The surface covered by this nanobody combined a helix, several strands and their neighbouring loops, with aromatic side chains set among polar and acidic ones. It belonged to a SET domain-containing protein-lysine N-methyltransferase from Verrucomicrobiota. All structures and binding effects were computed, not measured.

Target: MSKIQKWTAEDFEIRTSTIEGAGMGLFARHAIGKEDTIGYYTGEVITEKEFHDPNRPFSAYVMWVTKDHILVGEGPKANYTRYINHDDEPNAFLVVSSRWKTARFQALRDIEPGEEILFDYGEDYWE

Starting binder: QVQLQESGGGLVQAGGSLRLSCAAAGRTSSLGFMGWFRQAPGKEREFVGTMRLSSGNTYYADSVKGRFIISRDNAKNTVYLQMNSLKPEDTAVYYCAAQGPYGVNFNNMKYWGQGTQVTVSS

Computed backbone of the complex, before any changes:
Amino acid sequence: MSKIQKWTAEDFEIRTSTIEGAGMGLFARHAIGKEDTIGYYTGEVITEKEFHDPNRPFSAYVMWVTKDHILVGEGPKANYTRYINHDDEPNAFLVVSSRWKTARFQALRDIEPGEEILFDYGEDYWE
Amino acid sequence: QVQLQESGGGLVQAGGSLRLSCAAAGRTSSLGFMGWFRQAPGKEREFVGTMRLSSGNTYYADSVKGRFIISRDNAKNTVYLQMNSLKPEDTAVYYCAAQGPYGVNFNNMKYWGQGTQVTVSS
């Protein structure tokens, strides 16, 4: 079980997604090995009550770890993983830990340079 | 393995109301969120609102807050979009969409319906 993140923001490119309607996407600059940790989702931590506060600014970038630990992928606390989009033919998978309050993406297979990083919402893994 | 079917679209005068329905079928127990998107002619598809199915709590785009209300039936297989105080700018194809309990980007949902046309005349 991987605990070490090999990659940083410099190893990825943010540009128009290959997925229609998804806006920007995240692309590998280098080959990434199967099961390598691509990155941890980061952002402002809020509760479910705060998420539904009508005065809170809208964001489409949300990672729900627990009802008391929701990550909002906006602003300076967010990182490159906010740009990872869904596809039915994924090359990454999401691992969520309620104990450690983390959500991370790992490579599902070897990823070649230039590929968009993509995951399938229905293929979550838990620790 | 989830299929979504919208209904209830049509023509309505400005200031009027319309209620859209979205029925989910298949492995619906895997769903965490169901919601609505729209695409006007010549524009990008935009998020309208979503409901977290476990709680019934809702989350809306700023452009529709206070005018649109998402609700569901007790069976939790159908969600509705009540659209009030409609404006010509609300004219669009409205899509139902759904995904699991964890959202990374609501603008890129896993399951999509075929869409239903809403036309608001002045």

Numbering is sequential along each chain, not by an antibody scheme. Initially, the binder's CDR2 faced the target's Glu48 and His52, while CDR3 stretched from the target's Trp64 to its His86 and Tyr121.

The first mutant changed the binder's Gln99 to Ser in CDR3, where the glutamine had touched and hydrogen-bonded to the target's Tyr121. The binder was predicted to end up binding about as well as before, and the starting design remained the running best. Serine kept the contact without the hydrogen bond, suggesting that the bond contributed little.

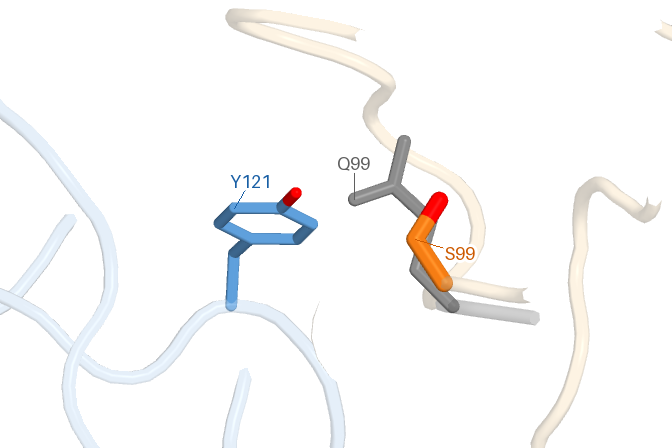
Gln99 to Ser beside the target's Tyr121, with the old side chain gray, the new one orange and target residues blue. In every panel, a dashed line is a polar contact in that particular model; only those that persist from model to model count as bonds in the text.

The binder's Tyr59, in CDR2, had rested against the target's Phe51, Phe58 and Ser59 and bonded to the Ser59 backbone. After Tyr59 to Thr, predicted binding remained comparable, so tyrosine stayed. Threonine still touched Phe58 and hydrogen-bonded to the target's His52, perhaps offsetting the lost ring.

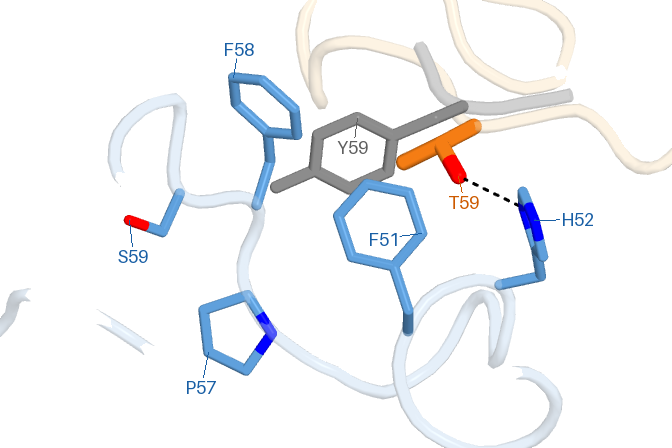
Tyr59 to Thr, with the target's Phe51, His52, Phe58 and Ser59.

Gly103 to Ala added a methyl group to a CDR3 residue that had only grazed the target's Val62, Met63, Trp64 and Tyr121. This variant's modelled hold on the target was essentially unchanged, and glycine was retained. Alanine formed a backbone hydrogen bond with Met63, without evident benefit.

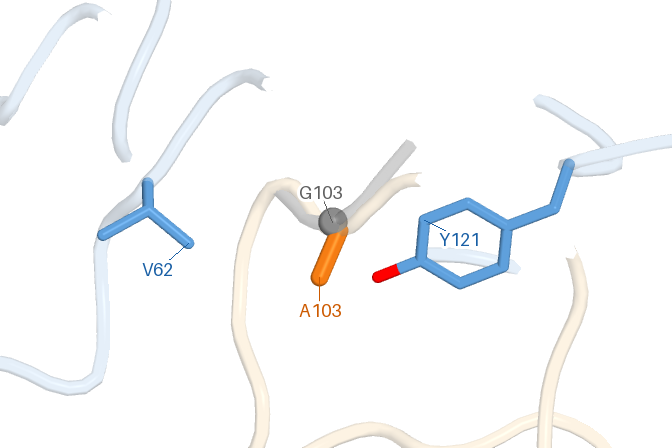
Gly103 to Ala near the target's Val62 and Tyr121.

Tyr102 to Arg replaced a CDR3 ring that had leaned on the target's Trp64 and Trp126. The mutation made the binder stickier in the prediction and gave a new running best. Arginine touched the target's Met63, Val96 and Trp126, hydrogen-bonded to the backbone at Trp64 and Val65, and formed a salt bridge with Asp124. Its long chain and charged tip probably suited a patch offering both nonpolar surface and hydrogen-bond acceptors.

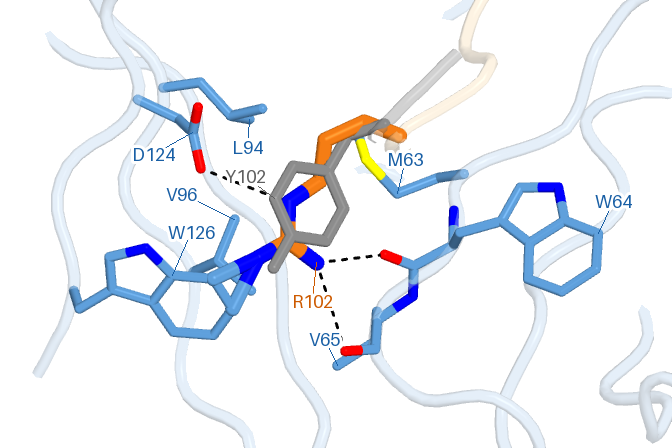
Tyr102 to Arg among the target's Met63, Trp64, Val65, Val96, Asp124 and Trp126.

Arg102 to Ile then exchanged that arginine, with its backbone bonds and salt bridge, for a branched hydrocarbon. The binder ended up with worse predicted binding, and arginine stayed. Isoleucine kept only the contact with the target's Trp126, so nonpolar bulk alone appeared insufficient here.

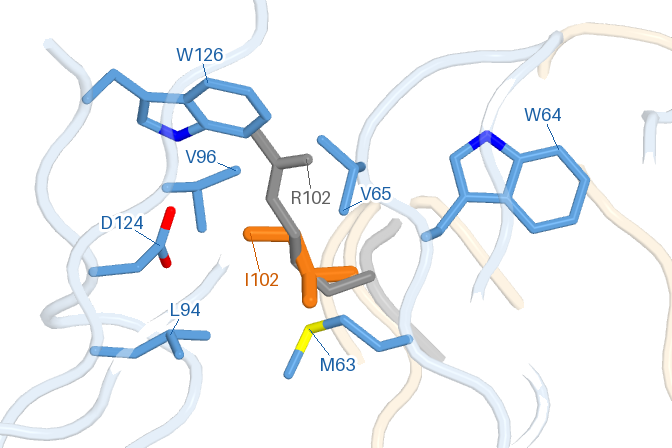
Arg102 to Ile, with the target's Trp64, Val65, Asp124 and Trp126.

The binder's Asn108, in CDR3, had nestled against the target's Ala22, Asn85 and His86, with a backbone hydrogen bond to Tyr121. Computed binding after Asn108 to His deteriorated sharply, and the mutation was dropped. Histidine touched Ala22, His86 and Tyr121 but lost the Asn85 contact and the hydrogen bond. The ring may have been too bulky to sit as the amide had.

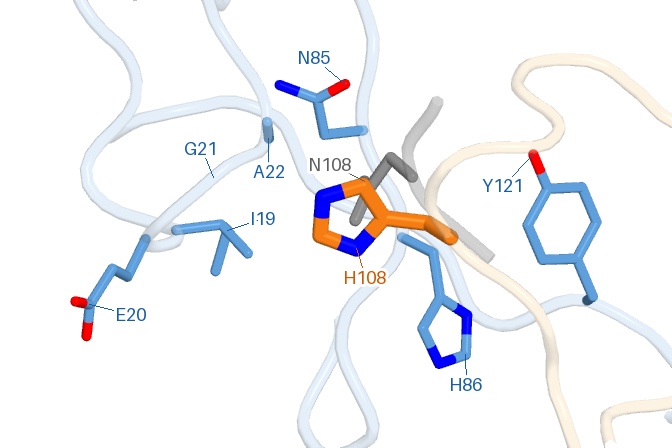
Asn108 to His beside the target's Ala22, Asn85, His86 and Tyr121.

Arg52 to Asn shortened a CDR2 residue that had formed a salt bridge with the target's Glu48 and touched its Trp64. This variant's predicted hold was stronger, and it became the running best, carrying Arg102 forward. Asparagine hydrogen-bonded to Glu48, as the binder's Tyr59 now did too, while the binder's Arg102 picked up contact with Trp64. A compact neutral side chain may have let its neighbours settle more favorably, outweighing the salt bridge.

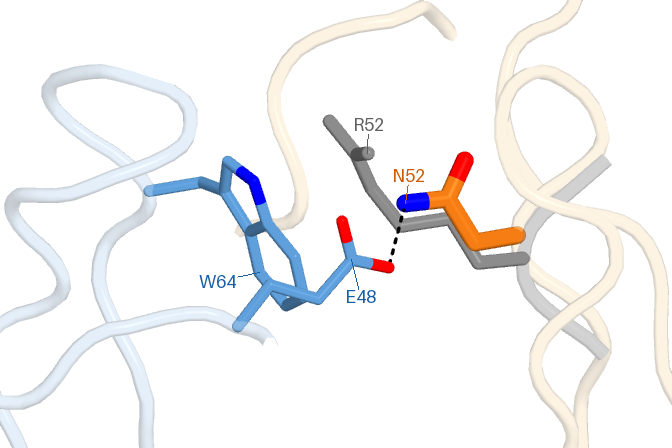
Arg52 to Asn, with the target's Glu48 and Trp64.

Also in CDR2, the binder's Asn57 had hydrogen-bonded to the target's Glu48 and touched its His52. Asn57 to Tyr left the modelled binder much less sticky and was not kept. Tyrosine lay against both residues without the hydrogen bond, and the binder's Tyr59 also lost its bond to Glu48. The ring probably disturbed the donors around that carboxylate.

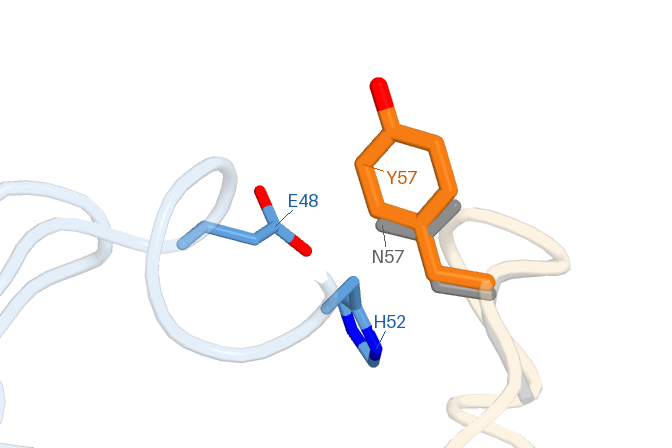
Asn57 to Tyr beside the target's Glu48 and His52.

Arg102 to Ile was tried again, now alongside the binder's Asn52. Here the arginine had touched the target's Trp64 and Val96 and bonded to the Trp64 and Val65 backbone. The binder was predicted to end up binding far worse, leaving the running best in place. Isoleucine retained only Val96. Since no salt bridge had been present this time, the side chain's reach and hydrogen bonding seemed the likelier explanation for both results.

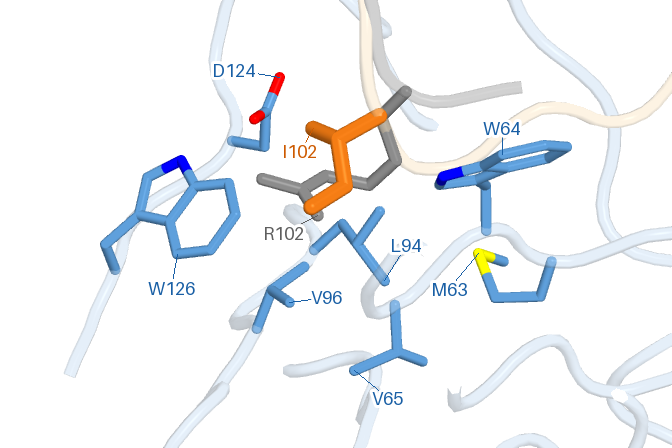
Arg102 to Ile in the Asn52 binder, with the target's Trp64, Val65 and Val96.

Asn52 to Asp put a negative charge on the binder residue that had hydrogen-bonded to the target's Glu48. Predicted binding deteriorated, and asparagine stayed. Aspartate bonded to the target's His52 but sat close to Glu48, which lost its bonds to the binder's Ser55 and Asn57. Repulsion between the carboxylates was the likely cause.

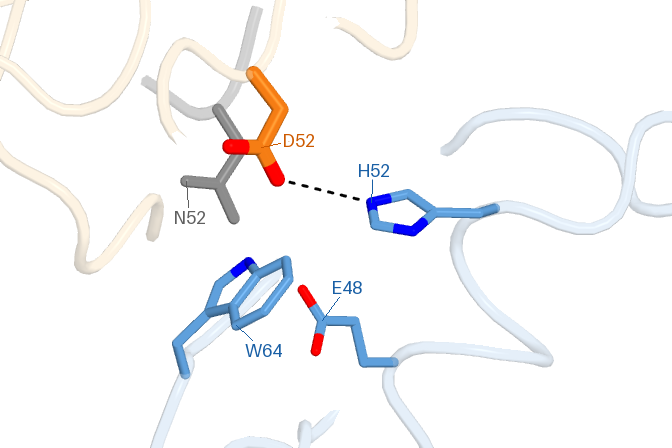
Asn52 to Asp, with the target's Glu48, His52 and Trp64.

The binder's Asn107, in CDR3, had touched the target's Tyr61 and hydrogen-bonded to its Asn85 and Ala22 backbone. In the Asn107 to Asp variant, the computed hold was much weaker, so it was set aside. Aspartate merely brushed the target's Gly21, Ala60 and Tyr61, and nearby CDR3 hydrogen bonds disappeared. Losing the amide's ability to donate a hydrogen bond plausibly loosened the loop.

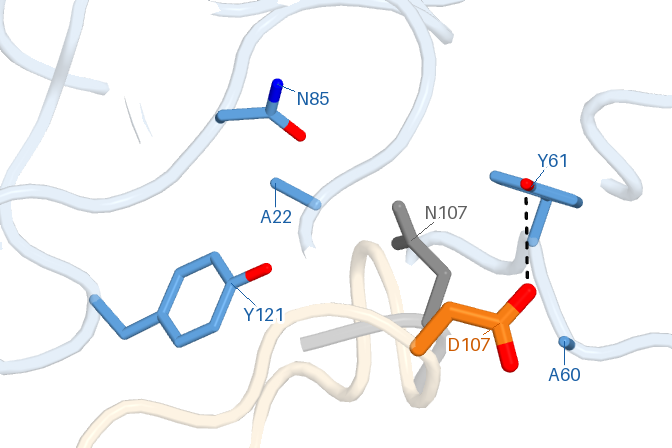
Asn107 to Asp near the target's Ala22, Ala60, Tyr61 and Asn85.

Tyr59 to Leu replaced a binder residue that by now bonded to the target's Glu48 and touched its Phe51, His52, Phe58 and Trp64. The mutation rendered the binder far less sticky in the model and was discarded. Leucine reached only the two phenylalanines. Threonine had been tolerated earlier, perhaps because it could still hydrogen-bond, or because tyrosine had fewer duties before the mutations at binder positions 52 and 102.

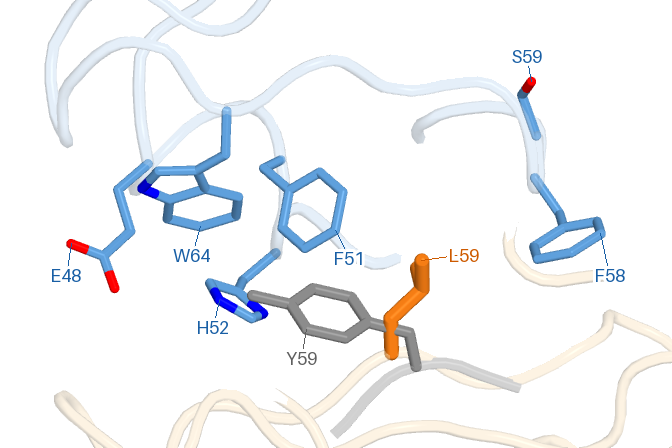
Tyr59 to Leu, with the target's Glu48, Phe51, His52, Phe58 and Trp64.

Asn105 to Ile altered a CDR3 residue that had touched the target's Tyr41 and Tyr61 and hydrogen-bonded to Tyr41 and the backbone of Val62 and Arg82. The binder ended up with far better predicted binding and became the running best. Isoleucine settled among the target's Tyr41, Met63, Leu94, Phe105 and Phe119, and its backbone bonded to Tyr121. Burial in this hydrophobic pocket probably repaid the lost polar contacts. The binder's framework also gained contacts, through Glu44, Arg45 and Phe47, while its Asn52 and Ser55 lost their bonds to the target's Glu48.

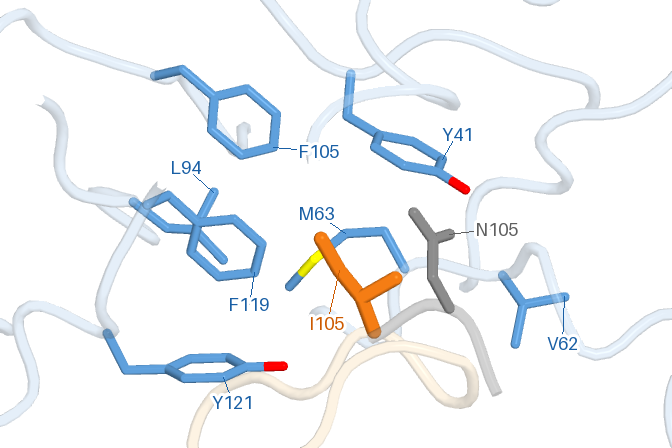
Asn105 to Ile among the target's Tyr41, Met63, Leu94, Phe105 and Phe119.

The binder's Gly103 now lay in slight contact with the target's Met63, Trp64, Val96 and Tyr121. After Gly103 to Arg, predicted binding deteriorated greatly, and glycine stayed. Arginine touched Trp64, but the binder's Phe33 lost that contact, and its Asn57 and Tyr59 lost their bonds to the target's Glu48. A position that had earlier accepted alanine apparently could not take a long side chain without displacing other contacts.

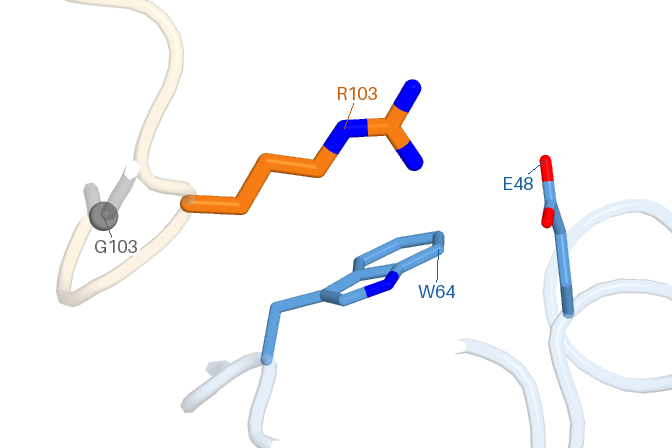
Gly103 to Arg near the target's Glu48 and Trp64, with the old binder laid onto the new pose.

Ser55 to Arg lengthened a CDR2 residue that had only skimmed the target's Glu48. This variant's predicted hold was far weaker, and serine was retained. Arginine lay against Glu48 and formed a salt bridge, but the binder's Asn57 and Tyr59 both lost their bonds to it. As with arginine at binder position 52, the charge pair seemed worth less than the neutral bonding it competed with.

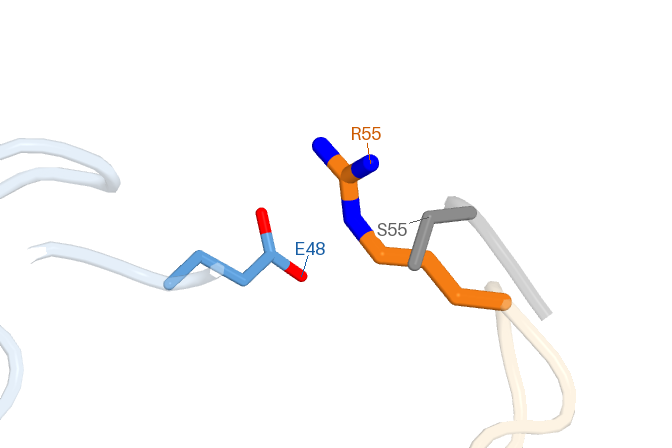
Ser55 to Arg beside the target's Glu48.

The best design overall combined Tyr102 to Arg, Arg52 to Asn and Asn105 to Ile. It was predicted to bind far better than the starting binder, with a confidently modelled interface.

Final binder: QVQLQESGGGLVQAGGSLRLSCAAAGRTSSLGFMGWFRQAPGKEREFVGTMNLSSGNTYYADSVKGRFIISRDNAKNTVYLQMNSLKPEDTAVYYCAAQGPRGVIFNNMKYWGQGTQVTVSS

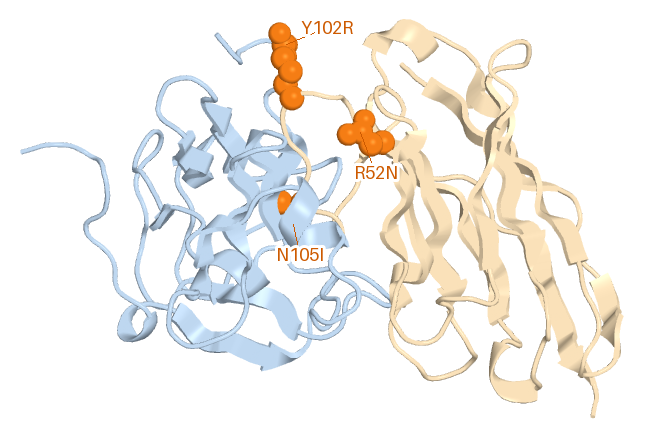
The final complex, with the target pale blue, the binder pale orange and the side chains that differ from the start as orange spheres.

For this target, the predictions favored a hydrophobic side chain such as isoleucine at binder position 105, filling the pocket lined by the target's Tyr41, Met63, Leu94, Phe105 and Phe119. At binder position 102 they favored arginine over tyrosine or isoleucine, although its partners shifted and it ended bonded only to the target's Glu123 backbone. Around the target's Glu48 they favored neutral donors, the binder's Asn57 and Tyr59, with compact, uncharged residues at positions 52 and 55. Binder position 103 did best kept small, and positions 107 and 108 as asparagines. The binder's Phe106, on the target's Phe51 and Trp64, and Lys110, paired with the target's Asp88 and Asp120, also carried the modelled interface but were never varied. The predictions argued against aspartate at binder positions 52 and 107, rings at 57 and 108, leucine at 59, and arginine at 52, 55 or 103, even where it offered a salt bridge.